# Fitting a nanobody to a bacterial PIN domain

How can one binder cover greasy side chains while satisfying the charged groups beside them? That is the problem posed by this target, a bacterial PIN domain-containing protein whose largely helical site mixes leucines and aromatic rings with acids and lysines.

All structures and changes in binding described here are computed, not measured.

Target sequence: MVEVISLVDTNVLIRFLTNDRNPKYKALYSFFDSLEKGDIKAELKLIVLFQTVFVLKSYYEVPKKSIAKALLTILKLKGLKIKDKKIVIRTLELWNTHNIEIVDCYLIACLENDKQHLLYSYDRDFDKHNIRRKEP

Starting nanobody: EVQLVESGGGLVQPGGSLTLSCAASGFDGDFLYTAWYRQAPGKKRELVAGITIVGIANYMDSVKGRFTISRDNAKNSVYLQMNSLRAEDTAVYYCATFLGAGGGPSFVWGQGTLVTVSS

A model of the two together, with the target as the first chain:
């Protein structure tokens, strides 16, 4: 069953993390205060998290290490919900410690504790991780 | 439980420099946002500078080019380097931090440190 709750857009995260002091966004810190306390609940979709990574890395030129730290901290907010949170946290940890694209880190995180399923891929670099791989 | 302690305030002549520091105790996480505020006697508290967890800083216009905010990636510490100090910079300086603790207070304030710029 899919539960639908309020969502957080990429630009909300970007404005908060880049300290946009434009008066139009003055309620932004109150909103994040409500998320921290759990007074407001909102979902962060995985695609929005990845988009946030891309924007911070490519446009703002934020170092990967700082992006990972920021997002791992954001995931601690009491009102912020994300599906498969443990997998997402592991994705960010893998991404932070390896020279691997974040999507590939996500695939590894999904499979590293799953003995029933494997990754279909031509990329032998996945063999360095605790997952099963097979060419199609 | 979480306490912020400012330090580095004092008496300095115009044109001098001071470094303020803001350190946390009772918290084993990272700050999402830290800002320095100041309040002179009879005046409203004003935002001086802020820095986010991704290292992006903003300043009020009157301190741009004179003050630098920075954070130590290895510590829960934030610094305000104040150069070319002027009499109008005299104030009590407070640090305030937005925590990402998950259910605790969002903003935590320090007790303040006095900066006096006088001949």
């Amino acid at each position: 069953m899919v539960e639908v709750i309020s969502l957080v857009d990429t630009n909300v995260l970007i404005r908060f993390l880049t300290n946009d002091r434009n008066p139009k966004y003055k309620a932004l810190y109150s909103f994040f205060d409500s998320l921290e306390k759990g007074d407001i609940k909102a979902e962060l979709k995985l695609i929005v998290l990845f988009q946030t990574v891309f924007v911070l890395k490519s446009y703002y030129e934020v170092p990967k290490k700082s992006i990972a730290k920021a997002l791992l901290t954001i995931l601690k907010l009491k009102g912020l919900k994300i599906k498969d949170k443990k997998i997402v946290i592991r994705t960010l940890e893998l991404w932070n410690t390896h020279n691997i694209e974040i999507v590939d880190c996500y695939l590894i995180a999904c499979l590293e504790n799953d003995k029933q399923h494997l990754l279909y891929s031509y990329d032998r670099d996945f063999d360095k991780h605790n997952i099963r791989r097979k060419e199609p | 439980e979480v306490q912020l302690v400012e330090s580095g305030g004092g008496l300095v002549q115009p044109g001098g420099s001071l470094t303020l520091s803001c350190a946390a105790s009772g918290f084993d996480g990272d700050f999402l946002y830290t800002a320095w505020y100041r309040q002179a006697p009879g005046k409203k508290r004003e935002l001086v500078a802020g820095i986010t967890i991704v290292g992006i800083a903003n300043y009020m216009d009157s301190v741009k080019g004179r003050f630098t905010i920075s954070r130590d990636n290895a510590k829960n510490s934030v610094y305000l380097q104040m150069n070319s100090l002027r009499a109008e910079d005299t104030a009590v300086y407070y640090c305030a931090t937005f925590l990402g603790a998950g259910g605790g207070p969002s903003f935590v304030w320090g007790q303040g440190t006095l900066v006096t710029v006088s001949s």

Numbering runs sequentially along each chain, without an antibody scheme. Every mutation is in the binder, and each variant is compared with the parent sequence, the best design so far.

## CDR1 and CDR3

In what direction, if any, would Y33R with L99K move binding? Downward, by prediction. In CDR1, the binder's Tyr33 rests against target Asn19 and Tyr29, whereas arginine forms a salt bridge with target Asp20. In CDR3, Leu99 grazes target Glu36, and lysine finds no lasting partner. The binder shifts, suggesting that the new charge pair cannot replace the ring's packing.

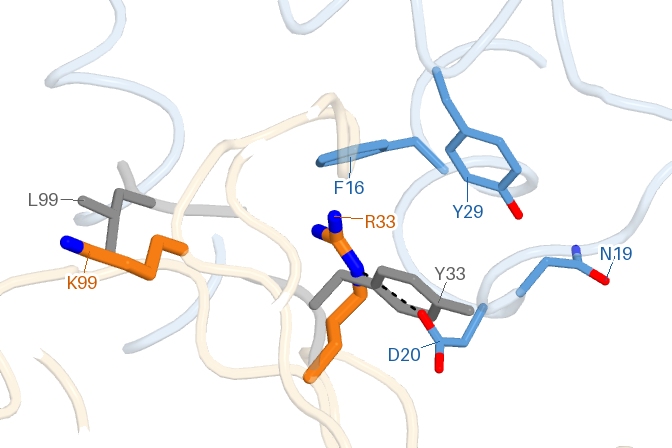
Y33R and L99K near target Asn19, Asp20 and Tyr29, with old side chains gray, new ones orange and target residues blue. Each close-up shows one of several predicted models, with close polar atoms joined by dashes; the text goes by what most predictions agree on, which may be fewer bonds.

Is there any binding benefit from Y33N with G102K? None; the pair is a large predicted liability. It removes the same ring and replaces a flexible CDR3 glycine whose backbone hydrogen-bonds to target Glu36. No reliable pose emerges to show which matters more.

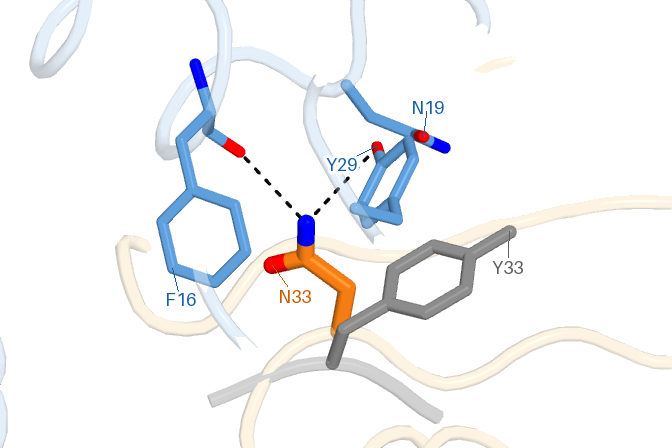
Y33N beside target Phe16, Asn19 and Tyr29.

Y33T with P105E: keep or toss? Toss; modelled binding worsens sharply, and the binder's placement becomes uncertain. Threonine lacks tyrosine's broad face, while replacing binder Pro105, which skims target Glu36, may bring two acids together.

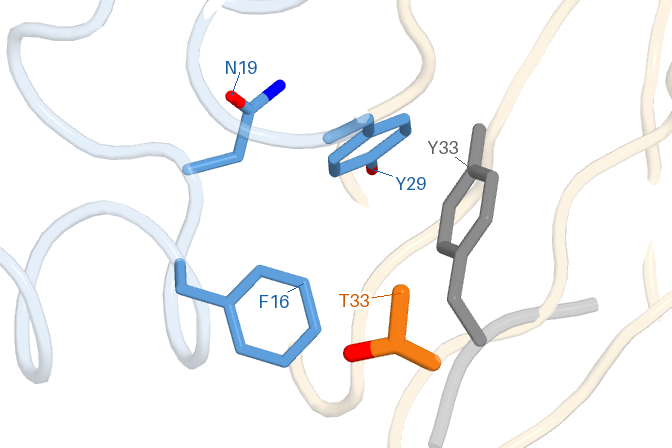
Y33T beside target Phe16, Asn19 and Tyr29.

Following F107W, how does the binder compare with the parent sequence? It is predicted to bind comparably. CDR3's Phe107 has no steady partner, and the larger tryptophan reaches target Tyr29. That contact brings no evident gain, so the mutation is not carried forward.

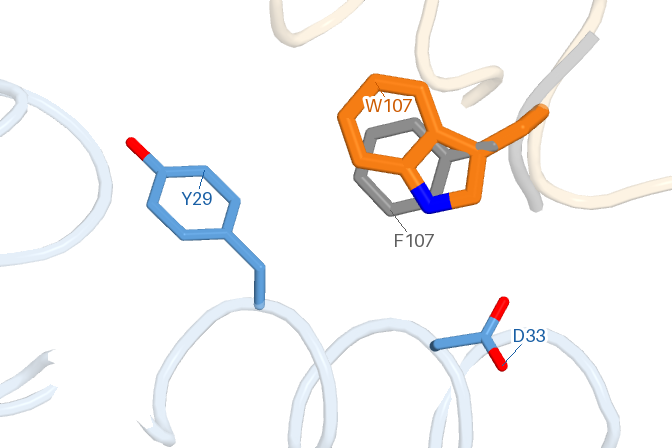
F107W with target Tyr29 and Asp33.

## Across the three loops

Which way, if either, would I56L with S106P move binding? Steeply downward in the prediction, with no dependable pose. In the parent, CDR2's Ile56 lies against target Thr18 and Tyr60, and CDR3's Ser106 hydrogen-bonds to target Asp33. Proline removes the hydroxyl and constrains the backbone, a plausible cost, though leucine may contribute.

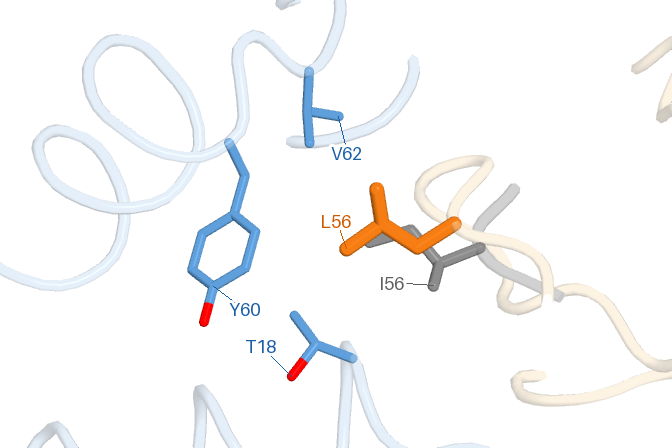
I56L with target Thr18, Tyr60 and Val62.

Does F98S with S106D offer any benefit? No, it is expected to weaken binding. The binder's Phe98 covers target Phe16, Phe32 and Asp33, and its Ser106 bonds to that same aspartate. Neither replacement holds a contact, and the pose moves. Lost hydrophobic burial and repulsion between acids could both be responsible.

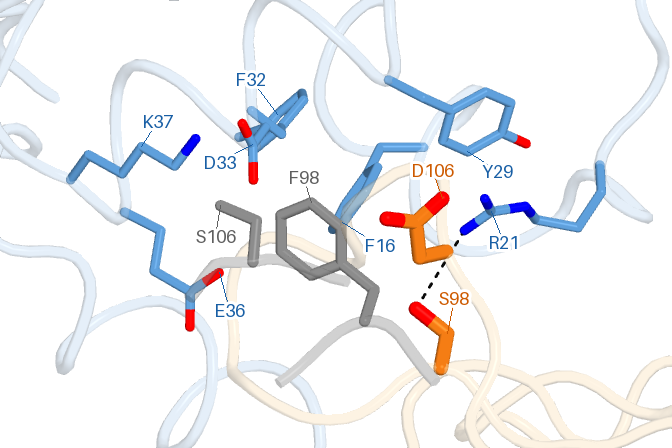
F98S and S106D with target Phe16, Phe32, Asp33 and Glu36.

Should D30Y with L32F be kept or tossed? Tossed; predicted binding is far worse. In CDR1, Asp30 forms a salt bridge with target Lys69, and Leu32 nestles against target Phe16, Thr73 and Ile74. The mutations remove a charge and may crowd this patch, but the variant cannot be placed reliably.

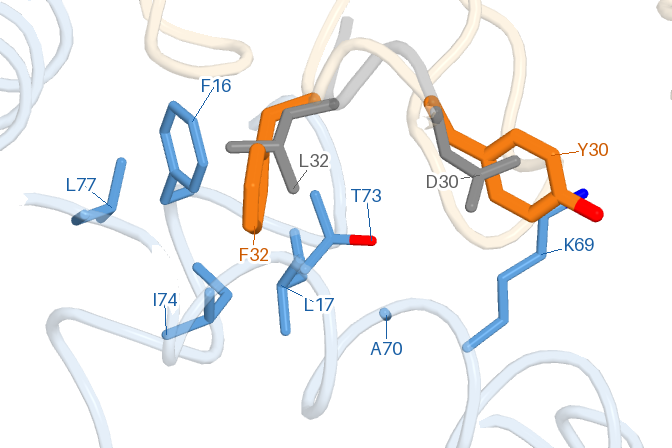
D30Y and L32F laid onto the parent's pose, near target Phe16, Lys69, Thr73 and Ile74.

After A101K with S106I, how does binding compare with the parent's? It is computed to be much weaker. The backbone of binder Ala101 originally bonds to target Glu36. Lysine might seem suited to that acid, but isoleucine cannot reproduce serine's hydrogen bond to target Asp33. Without a trustworthy pose, the cause stays open.

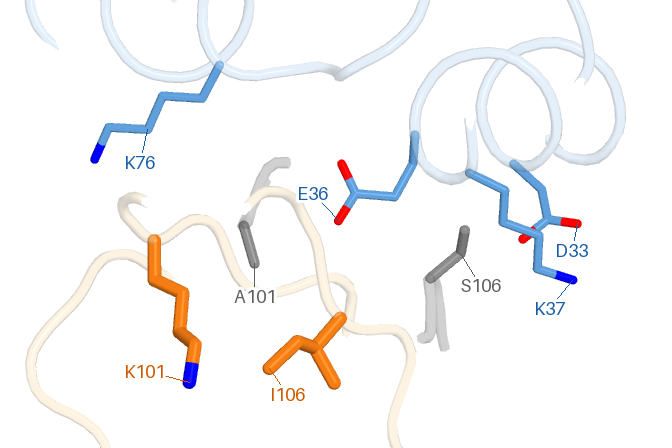
A101K and S106I laid onto the parent's pose, near target Asp33, Glu36, Lys37 and Lys76.

In what direction, if any, would Y33F alone move binding? Downward, the model predicts. The ring still meets target Tyr29 but trades Asn19 for Asp20, and the binder's framework Asn73 loses a backbone hydrogen bond to target Lys69. Only a hydroxyl is removed, so that group may help position the ring.

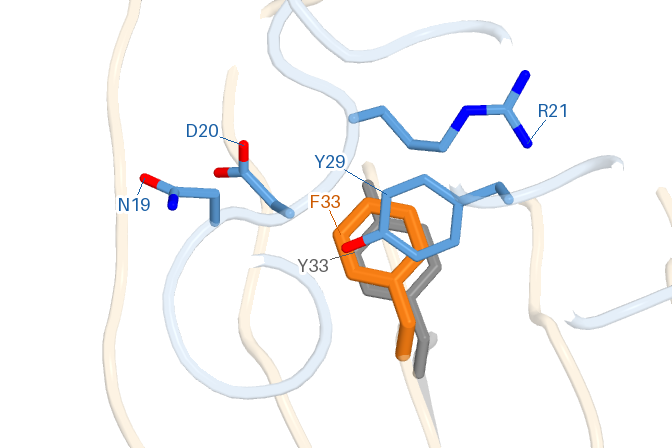
Y33F with target Asn19, Asp20, Arg21 and Tyr29.

Is anything gained from I56F with G100A? Yes, a predicted binding benefit, and this variant becomes the parent sequence. Binder Phe56 retains isoleucine's contacts with target Thr18 and Tyr60 and adds Val62. In CDR3, Ala100 settles against target Thr73, Lys76 and Leu77, which glycine only brushes. Binder Gly102 gains a backbone bond to target Lys76, while binder Asn58 loses its bond to the backbone of target Asn19. Either mutation may help by filling space with nonpolar surface.

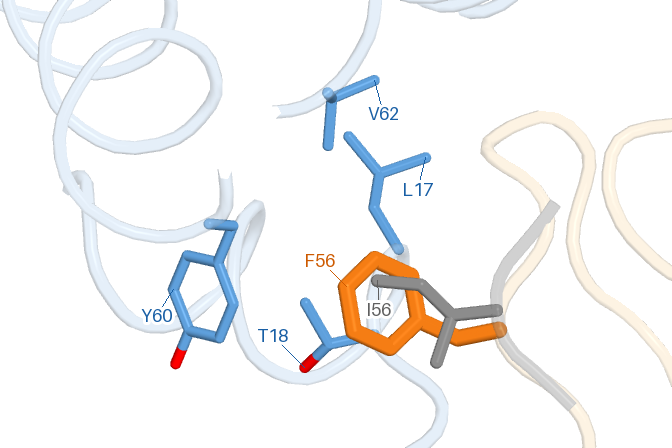
I56F with target Leu17, Thr18, Tyr60 and Val62.

V54L with A101S: keep or toss? Keep; modelled binding improves, and both join the parent sequence. CDR2's Val54 touches target Leu17 and Val62, while the longer leucine also reaches Leu56, Ser66 and Ala70 in this mostly hydrophobic patch. Binder Ser101 keeps the backbone bond to target Glu36 and adds one through its hydroxyl. Both changes suit their surroundings, and their contributions cannot be separated.

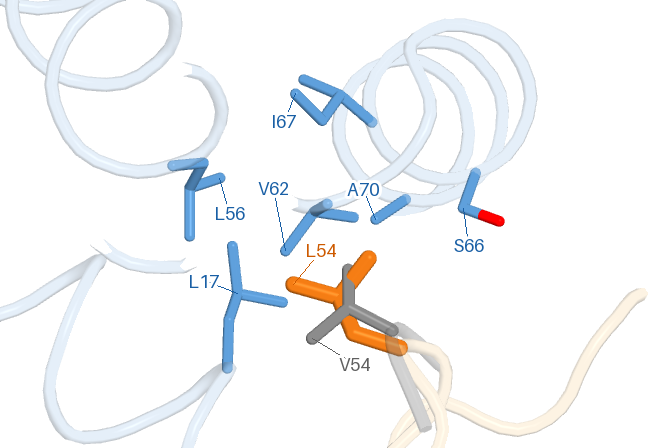
V54L among target Leu17, Leu56, Val62, Ser66 and Ala70.

Following Y33Q with G102E, how does the binder compare with its new parent? It is predicted to bind worse. Glutamine keeps tyrosine's contact with target Tyr29 and also touches Phe16, bonding to its backbone. Binder Glu102 preserves glycine's backbone bonds and leans on target Lys76. These added contacts do not explain the decline, although burying polar groups can be costly.

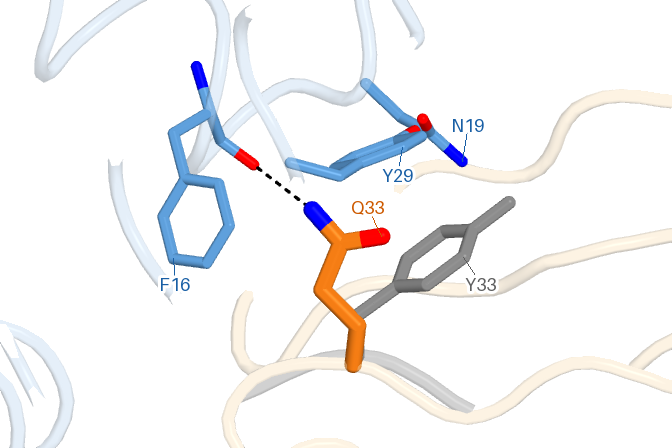
Y33Q with target Phe16, Asn19 and Tyr29.

## The edge of CDR2

Which way, if either, would N58H move binding? Neither; predicted binding stays about level. Histidine touches and hydrogen-bonds to target Asn19 just as the parent's asparagine does, so either polar side chain seems adequate. Asparagine stays.

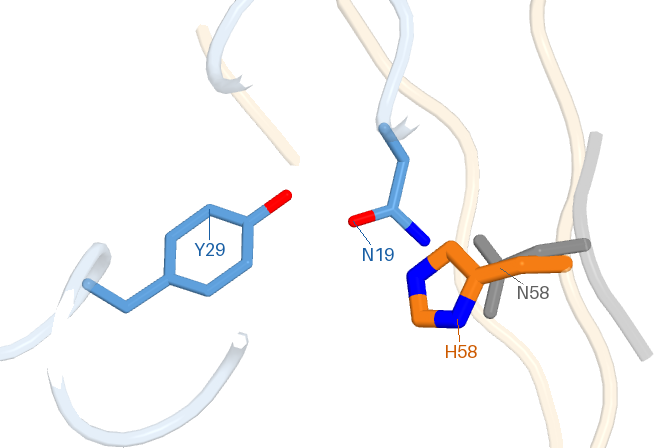
N58H beside target Asn19 and Tyr29.

Does A57T bring any binding benefit? No benefit and no harm are predicted. Neither side chain steadily engages the target. A contact appears elsewhere, between binder Ala100 and target Lys76, without evident effect, and the parent is retained.

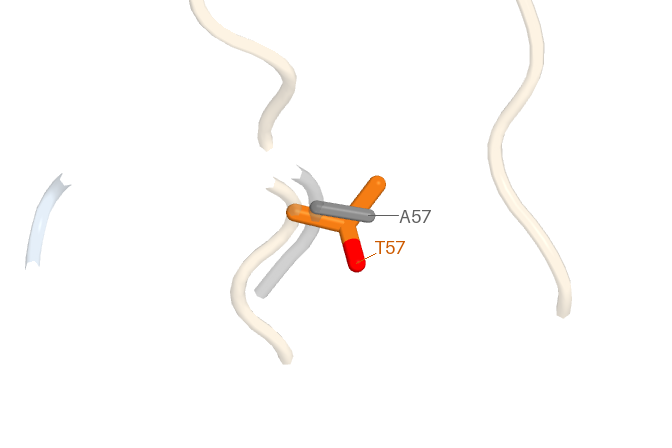
A57T, with no target residue close enough to draw.

## Along CDR3

Is A100T one to keep or toss? Toss; computed binding falls sharply. Threonine touches target Thr73 and Leu77 as alanine does, but binder Gly102 loses its backbone bond to target Lys76, and binder Gly103 and Gly104 lose bonds to target Glu36. The branched side chain probably distorts the loop.

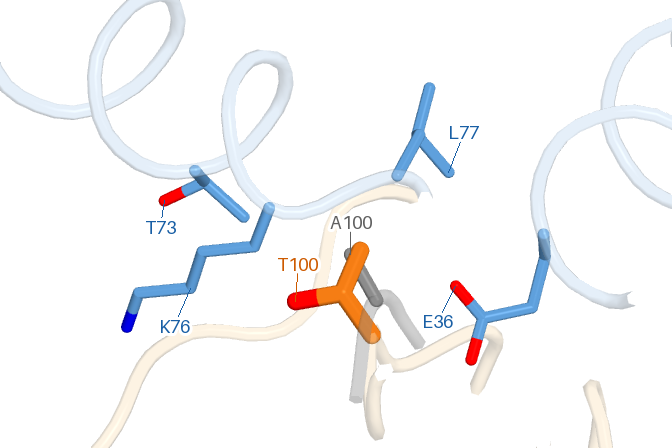
A100T with target Glu36, Thr73, Lys76 and Leu77.

With F107W made in the present parent, how does binding compare? It is predicted to be better, and the mutation is carried forward. Tryptophan lies against target Tyr29, which phenylalanine scarcely reaches, while binder Ala100 exchanges target Thr73 for Lys76. The same mutation is neutral in the starting design, so the intervening changes may position the larger ring more usefully.

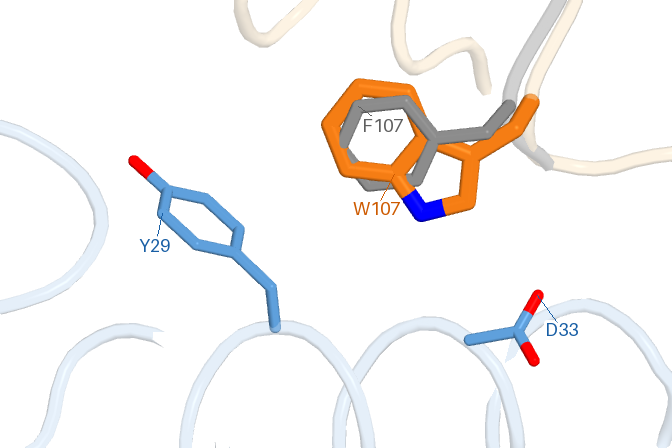
F107W beside target Tyr29 and Asp33.

In what direction, if any, would A100N with G102N move binding? Far downward, by prediction. Binder Asn100 bonds to the backbone of target Lys76 but gives up alanine's contact with Leu77. Binder Asn102 loses glycine's bonds to target Glu36 and Lys76, and its neighbours Ser101 and Gly103 also lose bonds to that glutamate. This stretch appears to need small residues.

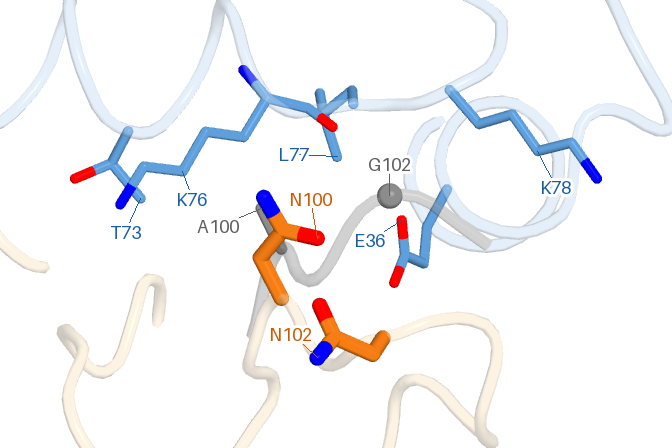
A100N and G102N with target Glu36, Lys76 and Leu77.

Is there any binding benefit from G103P with S106D? None; the predicted penalty is large, and the parent stands. Proline lacks a backbone NH and loses glycine's bonds to target Glu36. Aspartate forms a salt bridge with target Lys37 but puts negative charge beside Asp33, serine's former partner. Both mutations plausibly contribute.

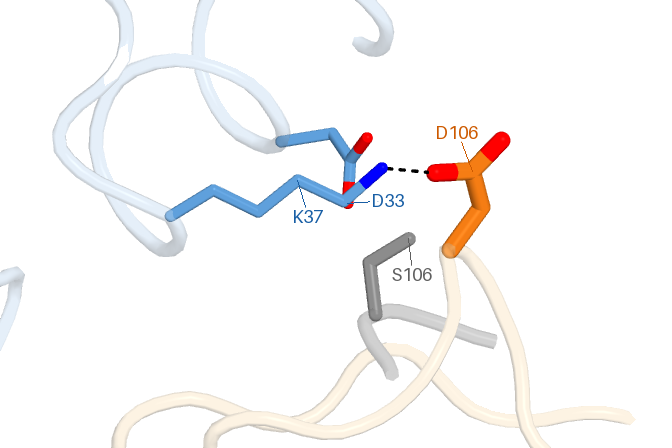
S106D near target Asp33 and Lys37, with the parent laid onto the variant's pose.

## The whole interface

The best design carries V54L, I56F, G100A, A101S and F107W, and is predicted to bind far better than the starting nanobody.

Final sequence: EVQLVESGGGLVQPGGSLTLSCAASGFDGDFLYTAWYRQAPGKKRELVAGITILGFANYMDSVKGRFTISRDNAKNSVYLQMNSLRAEDTAVYYCATFLASGGGPSWVWGQGTLVTVSS

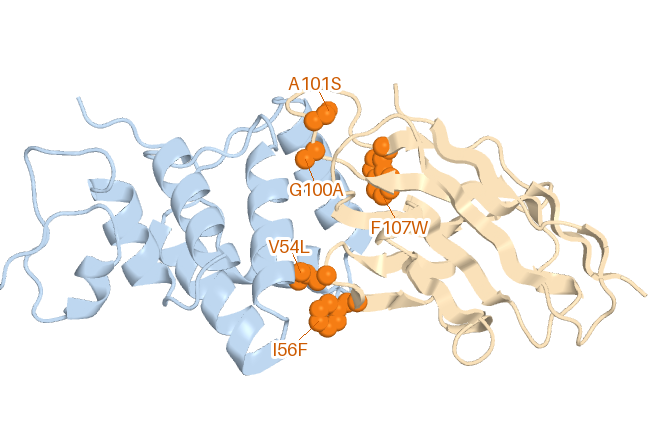
The final complex, with the target pale blue, the binder pale orange and side chains that differ from the start as orange spheres.

The predictions favor generous hydrophobic side chains in CDR2, with Leu54 and Phe56 covering the patch around target Val62, though each is tested only alongside a CDR3 mutation. They also favor binder Tyr33 and, in this setting, Trp107 against target Tyr29. Paired mutations support retaining binder Leu32 and Phe98 against target Phe16, and binder Asp30 opposite target Lys69.

In CDR3, they favor alanine at position 100 and glycines at 102 to 104, whose backbones hydrogen-bond to target Glu36 and, for Gly102, Lys76. Small hydroxyl side chains at binder positions 101 and 106 suit target Glu36 and Asp33, respectively.

They argue against replacing binder Tyr33, even with phenylalanine, placing an acid beside target Asp33, or crowding or stiffening the glycine-rich stretch of CDR3.